Researcher: The target is cell division protein SepF from unclassified Candidatus Altiarchaeales: MGVLDIFSGGKPGREEEIDINEFLEGISHVDEDTAKAWVEVMKLERAEDVDSITSKLEANNIVVIDISPMLKNKEGIKKSVMELKKVCLEIDGDIGRVSSHQIIAVPEGMRVRKS

The starting antibody Fv, numbered sequentially along each chain, is: VH: QVQLPESGPRLVKPSETLSLTCSVSGESIDPWVDEWTWIRQHPGKGLEWIGNILQIGGEYYSPSLKTRLTISIDTSKNQFYLRLNSATAADTAVYYCARDLLDDEDEDILIDSLAVWGQGTTVTVSS VL: DIVMTQSPLSLPVTPGEPASISCRSSQSLLNSNGNYRLDWYLQKPGQSPQLLIYLASKRFSGVPDRFSGSGSGTYFTLKISRVEAEDVGVYYCMQSLDDLYTFGQGTKVEIK

Predicted starting complex, target first:
């Protein structure tokens, strides 16, 4: 508790903070229980992360992928993107570029549209 | 069969911008994995790496040139560009563009190696 | 900056004899994938450079097997088992370990 109070900095009274946290947890749980699918926000830090992204896509989720952790490993970026493109083709999904460092991959039945 | 002709003015005045275009023929630029490189060679000297562009990764510039250098790409025209501001006589060189991509099928990896080179274009910076 | 130093800078050769060129880097060229990011290029007279060897030891497509590369860490070697007249030109090593590339100074190979 002392360490948390320090990092909380300037917090209101303990009772108000506890009630706020309990309220937020309740909202979070309700939203998770009713979701039909997720938009997962993930980072590509190493080649193995493609497997985790693939698992999310196979579970019919959208994945937004930040590749900025791999900027010094250009060969790793290229390999991972090729693997993701292959996965998206195999599942009849799609892949698109959101920005210079962000990719979106979508599961079966979805397409990425450029406007 | 990919070819990379370089083009642009062969004579540039001091303080002006040196601008070159590399046209990609034989295939379309892949915005995901293709990486494109500029290299130069001063008269009677060796090769100097200038910079790369990988669209999903960004631009990578030689530290000695980065304050004056812009590399950009236009996939709709199948071209990439070099802009070097505030040219001086020291920028006189043959300029090459290259494709910085090799698919090593034995290792199932993509390699940052300069597998295809343009023919080079000479740029002279002189009054 | 990774500094690349070639030796020798000039290499007169007799056709049919072996030749060897070294390249030293100011730091290890081992990347996170376990590969040494060292390439060898040849620039024949009047031509653009061409790739010979990548990943320190792998021969690029169409390169004769008289060319071989070896080395690890900070020291790399290009060998020509029997030099032919067509092998004249300037040889460059290049490091591509991270996001910044560096060429060696070049080794001019010419017939004695």
């Amino acid at each position: 508790m002392g360490v948390l109070d320090i990092f909380s900095g300037g917090k209101p009274g303990r009772e108000e903070e506890i009630d706020i946290n309990e309220f937020l947890e309740g909202i979070s749980h309700v939203d998770e229980d009713t979701a039909k699918a997720w938009v997962e926000v993930m980072k590509l830090e190493r080649a193995e992360d493609v497997d985790s992204i693939t698992s999310k896509l196979e579970a019919n989720n959208i994945v937004v992928i930040d590749i900025s952790p791999m900027l010094k490993n250009k060969e790793g970026i290229k390999k991972s993107v090729m693997e993701l493109k292959k996965v998206c083709l195999e599942i009849d999904g799609d892949i698109g570029r959101v920005s210079s460092h962000q990719i979106i991959a979508v599961p079966e039945g979805m397409r990425v549209r450029k406007s | 069969q990919v070819q990379l002709p370089e083009s642009g003015p062969r004579l540039v005045k001091p303080s002006e911008t040196l601008s070159l275009t590399c046209s990609v023929s034989g295939e379309s630029i892949d915005p995901w994995v293709d990486e494109w490189t500029w290299i130069r060679q001063h008269p009677g000297k060796g090769l100097e790496w200038i910079g790369n562009i990988l669209q999903i990764g960004g631009e990578y510039y030689s530290p000695s040139l980065k304050t004056r250098l812009t590399i950009s790409i236009d996939t709709s025209k199948n071209q990439f560009y070099l802009r070097l501001n505030s040219a001086t006589a020291a920028d006189t060189a043959v300029y090459y563009c290259a494709r910085d991509l090799l698919d090593d099928e034995d290792e199932d990896i993509l390699i940052d190696s300069l597998a295809v080179w343009g023919q080079g274009t000479t740029v002279t910076v002189s009054s | 900056d990774i500094v690349m130093t070639q030796s020798p800078l000039s290499l007169p050769v007799t056709p049919g004899e072996p030749a060897s060129i070294s390249c030293r880097s100011s730091q290890s060229l081992l990347n996170s994938n376990g590969n040494y990011r060292l390439d060898w290029y040849l620039q024949k007279p009047g031509q653009s450079p061409q790739l010979l060897i990548y990943l320190a030891s792998k021969r690029f497509s169409g390169v004769p097997d008289r060319f071989s590369g070896s080395g690890s860490g900070t020291y790399f070697t290009l060998k020509i088992s029997r030099v032919e007249a067509e092998d004249v030109g300037v040889y460059y090593c290049m490091q591509s370990l991270d996001d910044l590339y560096t060429f060696g100074q070049g080794t001019k190979v010419e017939i004695k």

Modeller: All structures and binding effects here are computed, not measured.

Researcher: What do VH I111->V and D112->F do? Both CDR-H3 residues touch target E75, and D112 also contacts target K74 and salt-bridges K78.

Modeller: The pair is expected to reduce affinity. No reliable binding geometry emerges, so the cause is unclear.

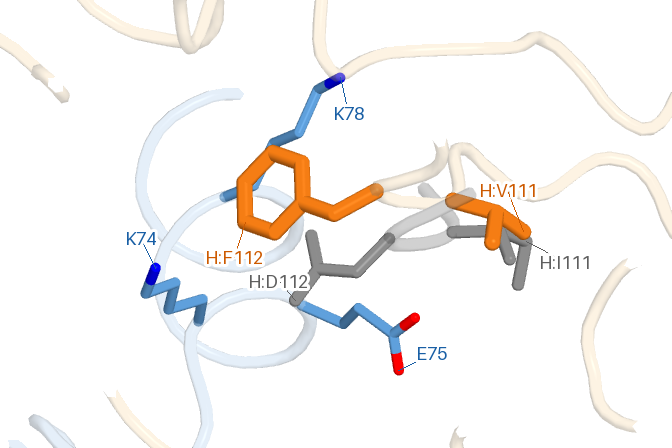
VH D112->F and I111->V near target K74, E75 and K78, with old side chains gray, new ones orange and target residues blue. Dashes in these pictures mark polar contacts in a single prediction; some don't hold up in repeat predictions, and the text doesn't count them.

Researcher: What about VH D112->E, lengthening that acid, with VL D99->I, where the CDR-L3 aspartate rests against target K72?

Modeller: Predicted binding is reduced, and the starting design stays. The antibody's placement is uncertain, leaving no contacts to interpret.

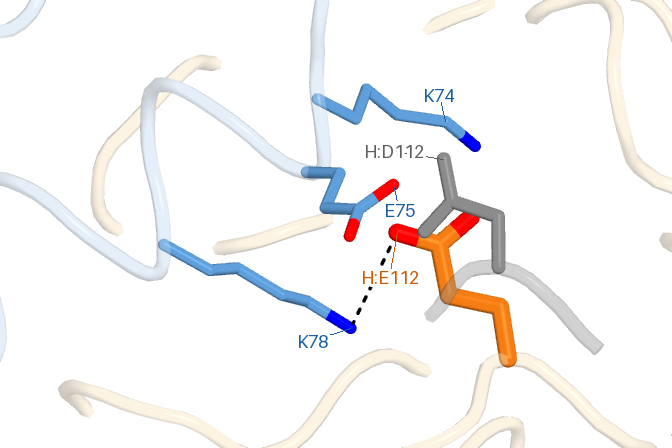
VH D112->E beside target K74, E75 and K78.

Researcher: And VH P31->D with W36->R? Neither CDR-H1 residue has a steady target contact.

Modeller: This is computed to be favorable and becomes the working design. VH D31 makes a backbone hydrogen bond to target R97, while VH R36 makes no lasting contact. VH N52 gains a hydrogen bond to target K74, though VH D30 loses its bridge to target K85. Removing proline may let the loop settle differently, but neither mutation is tested alone.

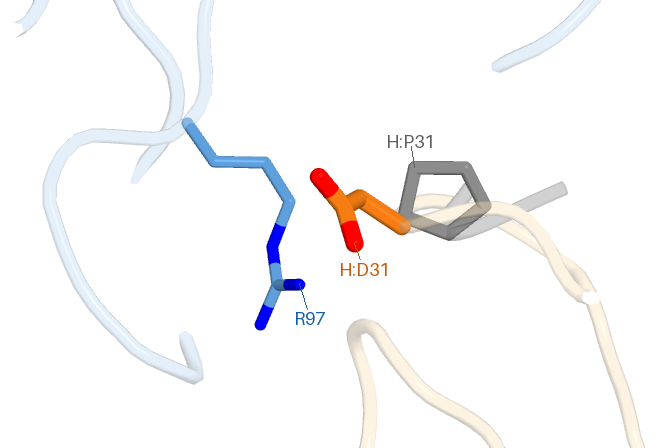
VH P31->D with target R97.

Researcher: Next come VH L110->I and VL D98->M. The leucine lies against target K78 and M82, and the aspartate grazes K72 and K74.

Modeller: Predicted binding is essentially unchanged, so neither is kept. VH I110 retains the leucine's contacts and adds target E75 and K79, while VL M98 remains peripheral. Touching more residues need not help.

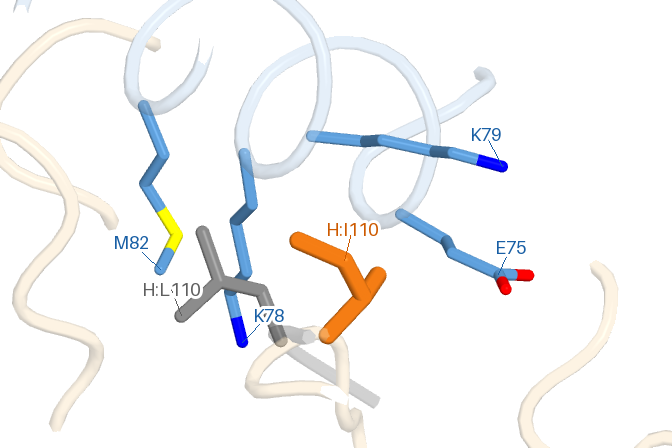
VH L110->I among target E75, K78, K79 and M82.

Researcher: How about VH D103->Y and D112->Y? D103 has no steady partner, and D112 salt-bridges target K78.

Modeller: They are expected to enhance affinity, and both join the working design. VH Y112 lies against target E75 and K78, while VH Y103 has no stable contact. VH G57 gains a backbone hydrogen bond with target S100, and VL R37 loses its bridge to target E75. Tyrosine may suit this mixed-charge patch by covering both side chains with a ring that has a polar tip, though either mutation could be responsible.

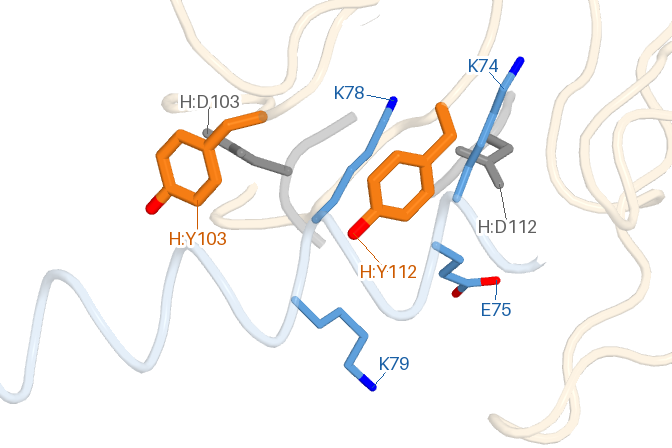
VH D112->Y and D103->Y with target K74, E75, K78 and K79.

Researcher: Consider VH D100->R and L102->Y in CDR-H3. D100 now salt-bridges target K78, and L102 touches K78 and M82.

Modeller: The calculation strongly disfavors them and yields no dependable complex. Arginine facing lysine would plausibly repel, but the tyrosine may contribute too.

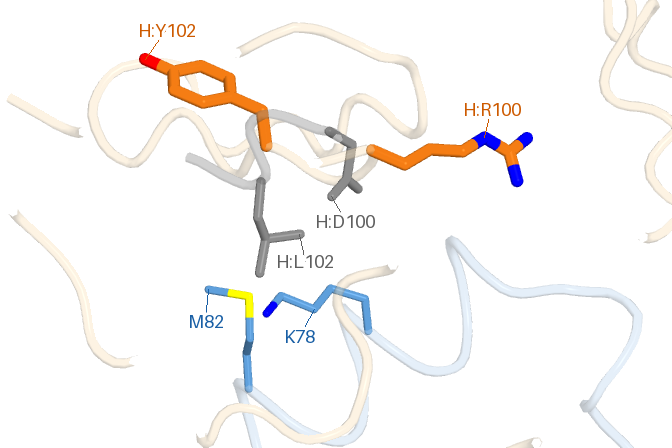
VH D100->R and L102->Y near target K78 and M82.

Researcher: What of VL D98->A and Y101->E? Both brush target K74, and D98 also skims K72.

Modeller: Predicted binding is greatly reduced, with no trustworthy placement. Such faint original contacts do not explain the loss.

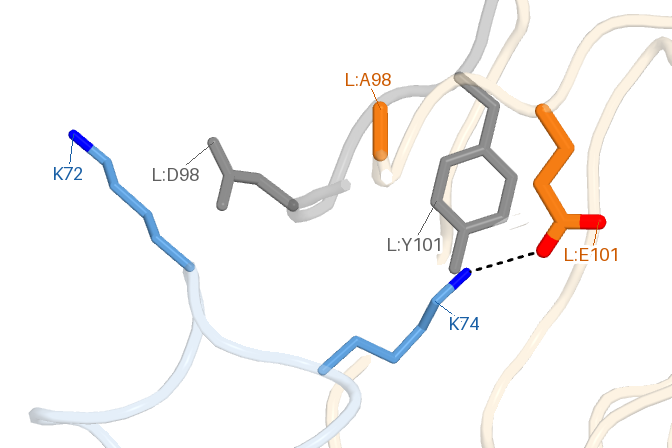
VL Y101->E and D98->A near target K72 and K74.

Researcher: Now take VH L102->A with VL D99->N. The leucine meets target K78 and M82, while the aspartate touches K72 and has a backbone hydrogen bond to K74.

Modeller: That is computed to be highly unfavorable. VL N99 keeps the bond and adds one to the backbone of target K72, but VH A102 loses contact. Lost nonpolar packing, or lost negative charge near the lysines, may outweigh the new bond.

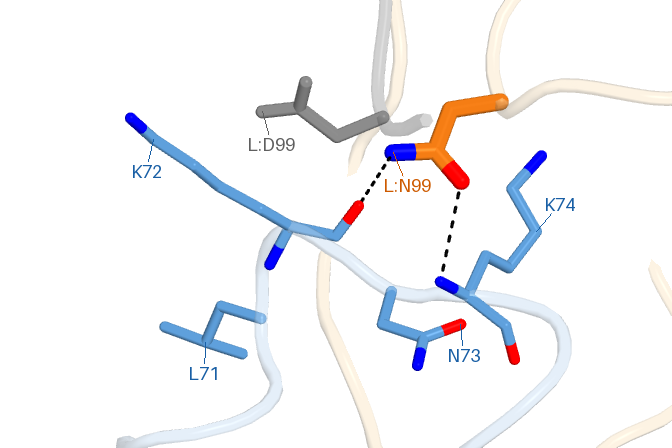
VL D99->N beside target L71, K72, N73 and K74.

Researcher: And removing those same side chains, with VH L102->G and VL D99->G?

Modeller: Affinity is expected to fall. VH G102 makes no steady contact, and VL G99 keeps only the backbone bond to target K74. Glycine gives up packing and may also loosen both loops.

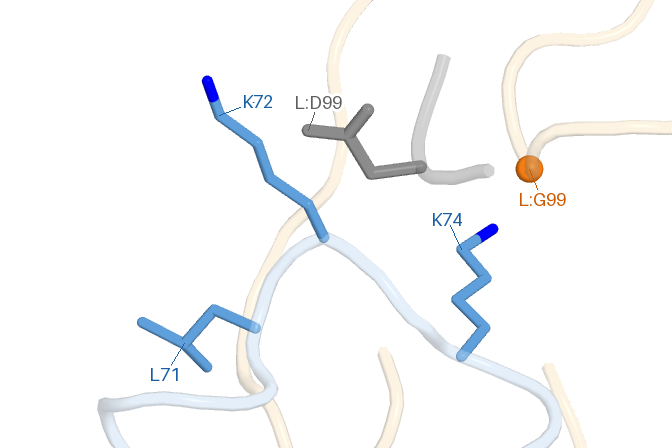
VL D99->G beside target L71, K72 and K74.

Researcher: What about VH D106->E and S113->A, two CDR-H3 positions without steady target contacts?

Modeller: Predicted binding is improved, and both enter the working design. Neither new residue engages the target, so contacts cannot explain the gain. An effect on loop shape is possible.

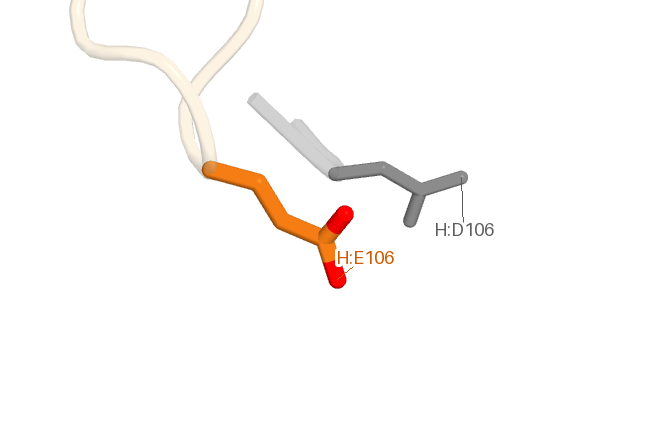
VH D106->E, with no target residue close enough to draw.

Researcher: How does VH D30->A with L102->Y fare? D30 grazes target R97, and L102 now touches only K78.

Modeller: It is strongly disfavored by the calculation. Neither replacement holds a target contact, and VL N33 loses its hydrogen bond to target E75. The larger ring may not fit where leucine does.

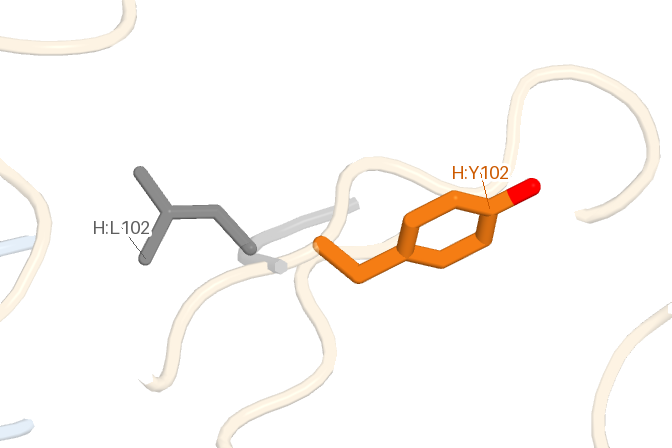
VH L102->Y, with the old binder overlaid on the new pose and no target residue close enough to draw.

Researcher: And VH E105->P in CDR-H3 with VL L97->V in CDR-L3? Neither has a steady partner on the target.

Modeller: These are computed to be unfavorable. Both stay out of contact, but VH L110 shifts from target M82 to K78, and VH Y60 leaves the side of target L71. Altered loop geometry could be responsible.

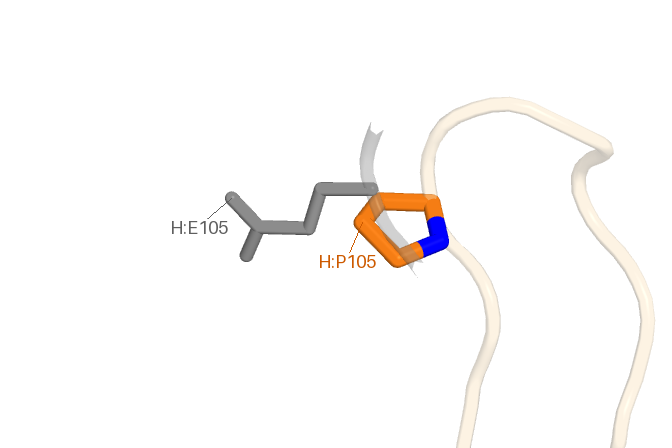
VH E105->P, with no target residue close enough to draw.

Researcher: Suppose we combine VH W49->D, at a framework position brushing target K74, with VH L102->Q, next to target K78?

Modeller: A large drop in affinity is predicted. Neither new residue keeps contact. Tryptophan here typically supports VH–VL pairing, which aspartate could disturb. Every VH L102 replacement so far accompanies a loss, suggesting leucine fits best, although each comes with another mutation.

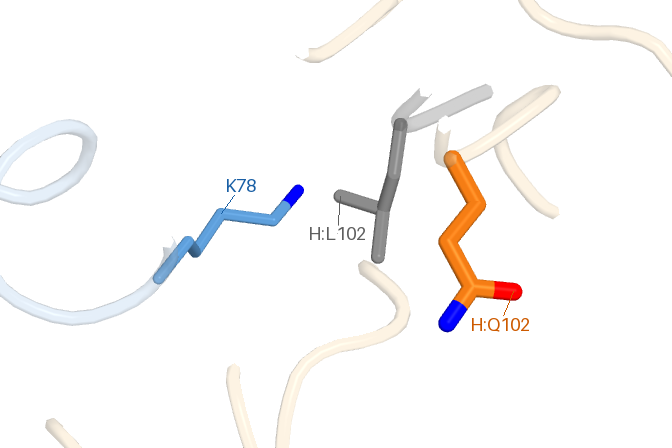
VH L102->Q near target K78.

Researcher: What happens with VH L54->F in CDR-H2 and VH L110->E? The leucines touch target K74 and M82, respectively.

Modeller: The calculation disfavors the pair. VH F54 reaches target I77 as well as K74, and VH E110 trades target M82 for a salt bridge with K79. The VH G57 bond to target S100 disappears. An exposed salt bridge may not repay the lost nonpolar contact, or the ring may displace CDR-H2.

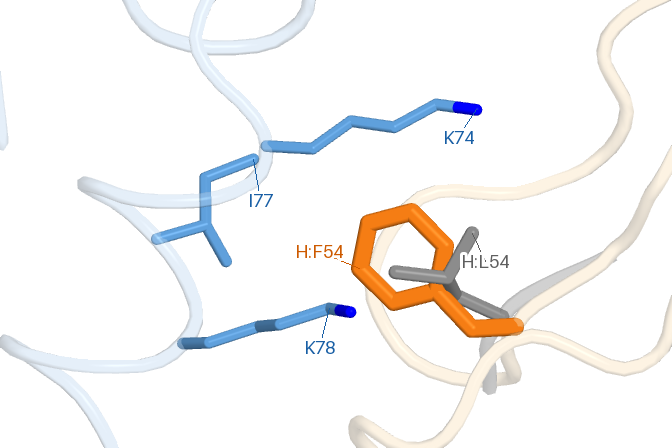
VH L54->F with target K74, I77 and K78.

Researcher: And VL D98->T with Y101->R, at those light contacts with target K72 and K74?

Modeller: Predicted binding is sharply reduced. The antibody shifts, both positions lose contact, and VH N52 no longer bonds to target K74. Since the design with VL M98 was tolerated, and both charged replacements of VL Y101 accompany large losses, I suspect the tyrosine matters structurally.

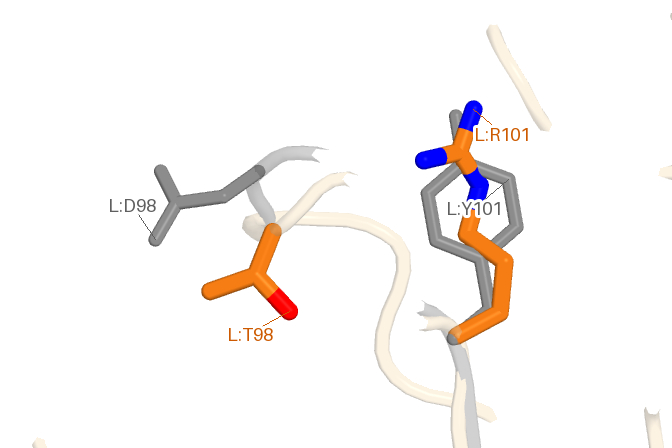
VL D98->T and Y101->R, with the old binder overlaid on the new pose and no target residue close enough to draw.

Researcher: What about VH Q55->L and Y112->N? The CDR-H2 glutamine lies against target R97, and the tyrosine against E75 and K78.

Modeller: Predicted affinity is about the same, so the working design stands. VH L55 keeps the target R97 contact, and VH N112 hydrogen-bonds to target K78. A ring therefore seems unnecessary at this position.

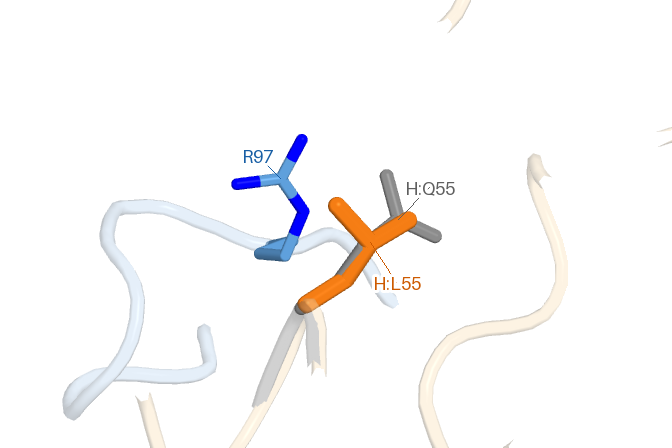
VH Q55->L beside target R97.

Researcher: Which design is best overall?

Modeller: The one carrying VH P31->D, W36->R, D103->Y, D106->E, D112->Y and S113->A, with predicted binding far better than at the start: VH: QVQLPESGPRLVKPSETLSLTCSVSGESIDDWVDERTWIRQHPGKGLEWIGNILQIGGEYYSPSLKTRLTISIDTSKNQFYLRLNSATAADTAVYYCARDLLYDEEEDILIYALAVWGQGTTVTVSS VL: DIVMTQSPLSLPVTPGEPASISCRSSQSLLNSNGNYRLDWYLQKPGQSPQLLIYLASKRFSGVPDRFSGSGSGTYFTLKISRVEAEDVGVYYCMQSLDDLYTFGQGTKVEIK

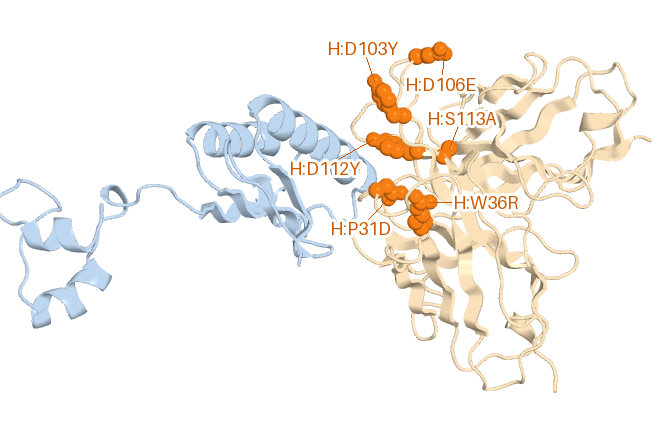
The final complex, with the target pale blue, the binder pale orange and changed side chains as orange spheres.

Researcher: What does this target want from a binder?

Modeller: The predictions favor acids at its helical lysines: VH E35 bridges target K74 and K78, and VH D100 bridges K78. Nonpolar side chains cover the neighboring surface, with VH W32 spanning target V81, K85, I95, G96, R97 and I103, and VH I56 meeting target I67, R97 and I103. These two are never varied, so their importance is inferred from contacts.

The calculations also favor leucine at VH 102, leucine or isoleucine at VH 110, and tyrosine or asparagine at VH 112. Neutral polar groups supply hydrogen bonds, from VL N31 and N33 to target E75 and from VH N52 to target K74.

They argue against positive charge facing target K78, replacing VH L102, W49 or VL D99, and putting a charge at VL 101, though all this evidence comes from paired mutations.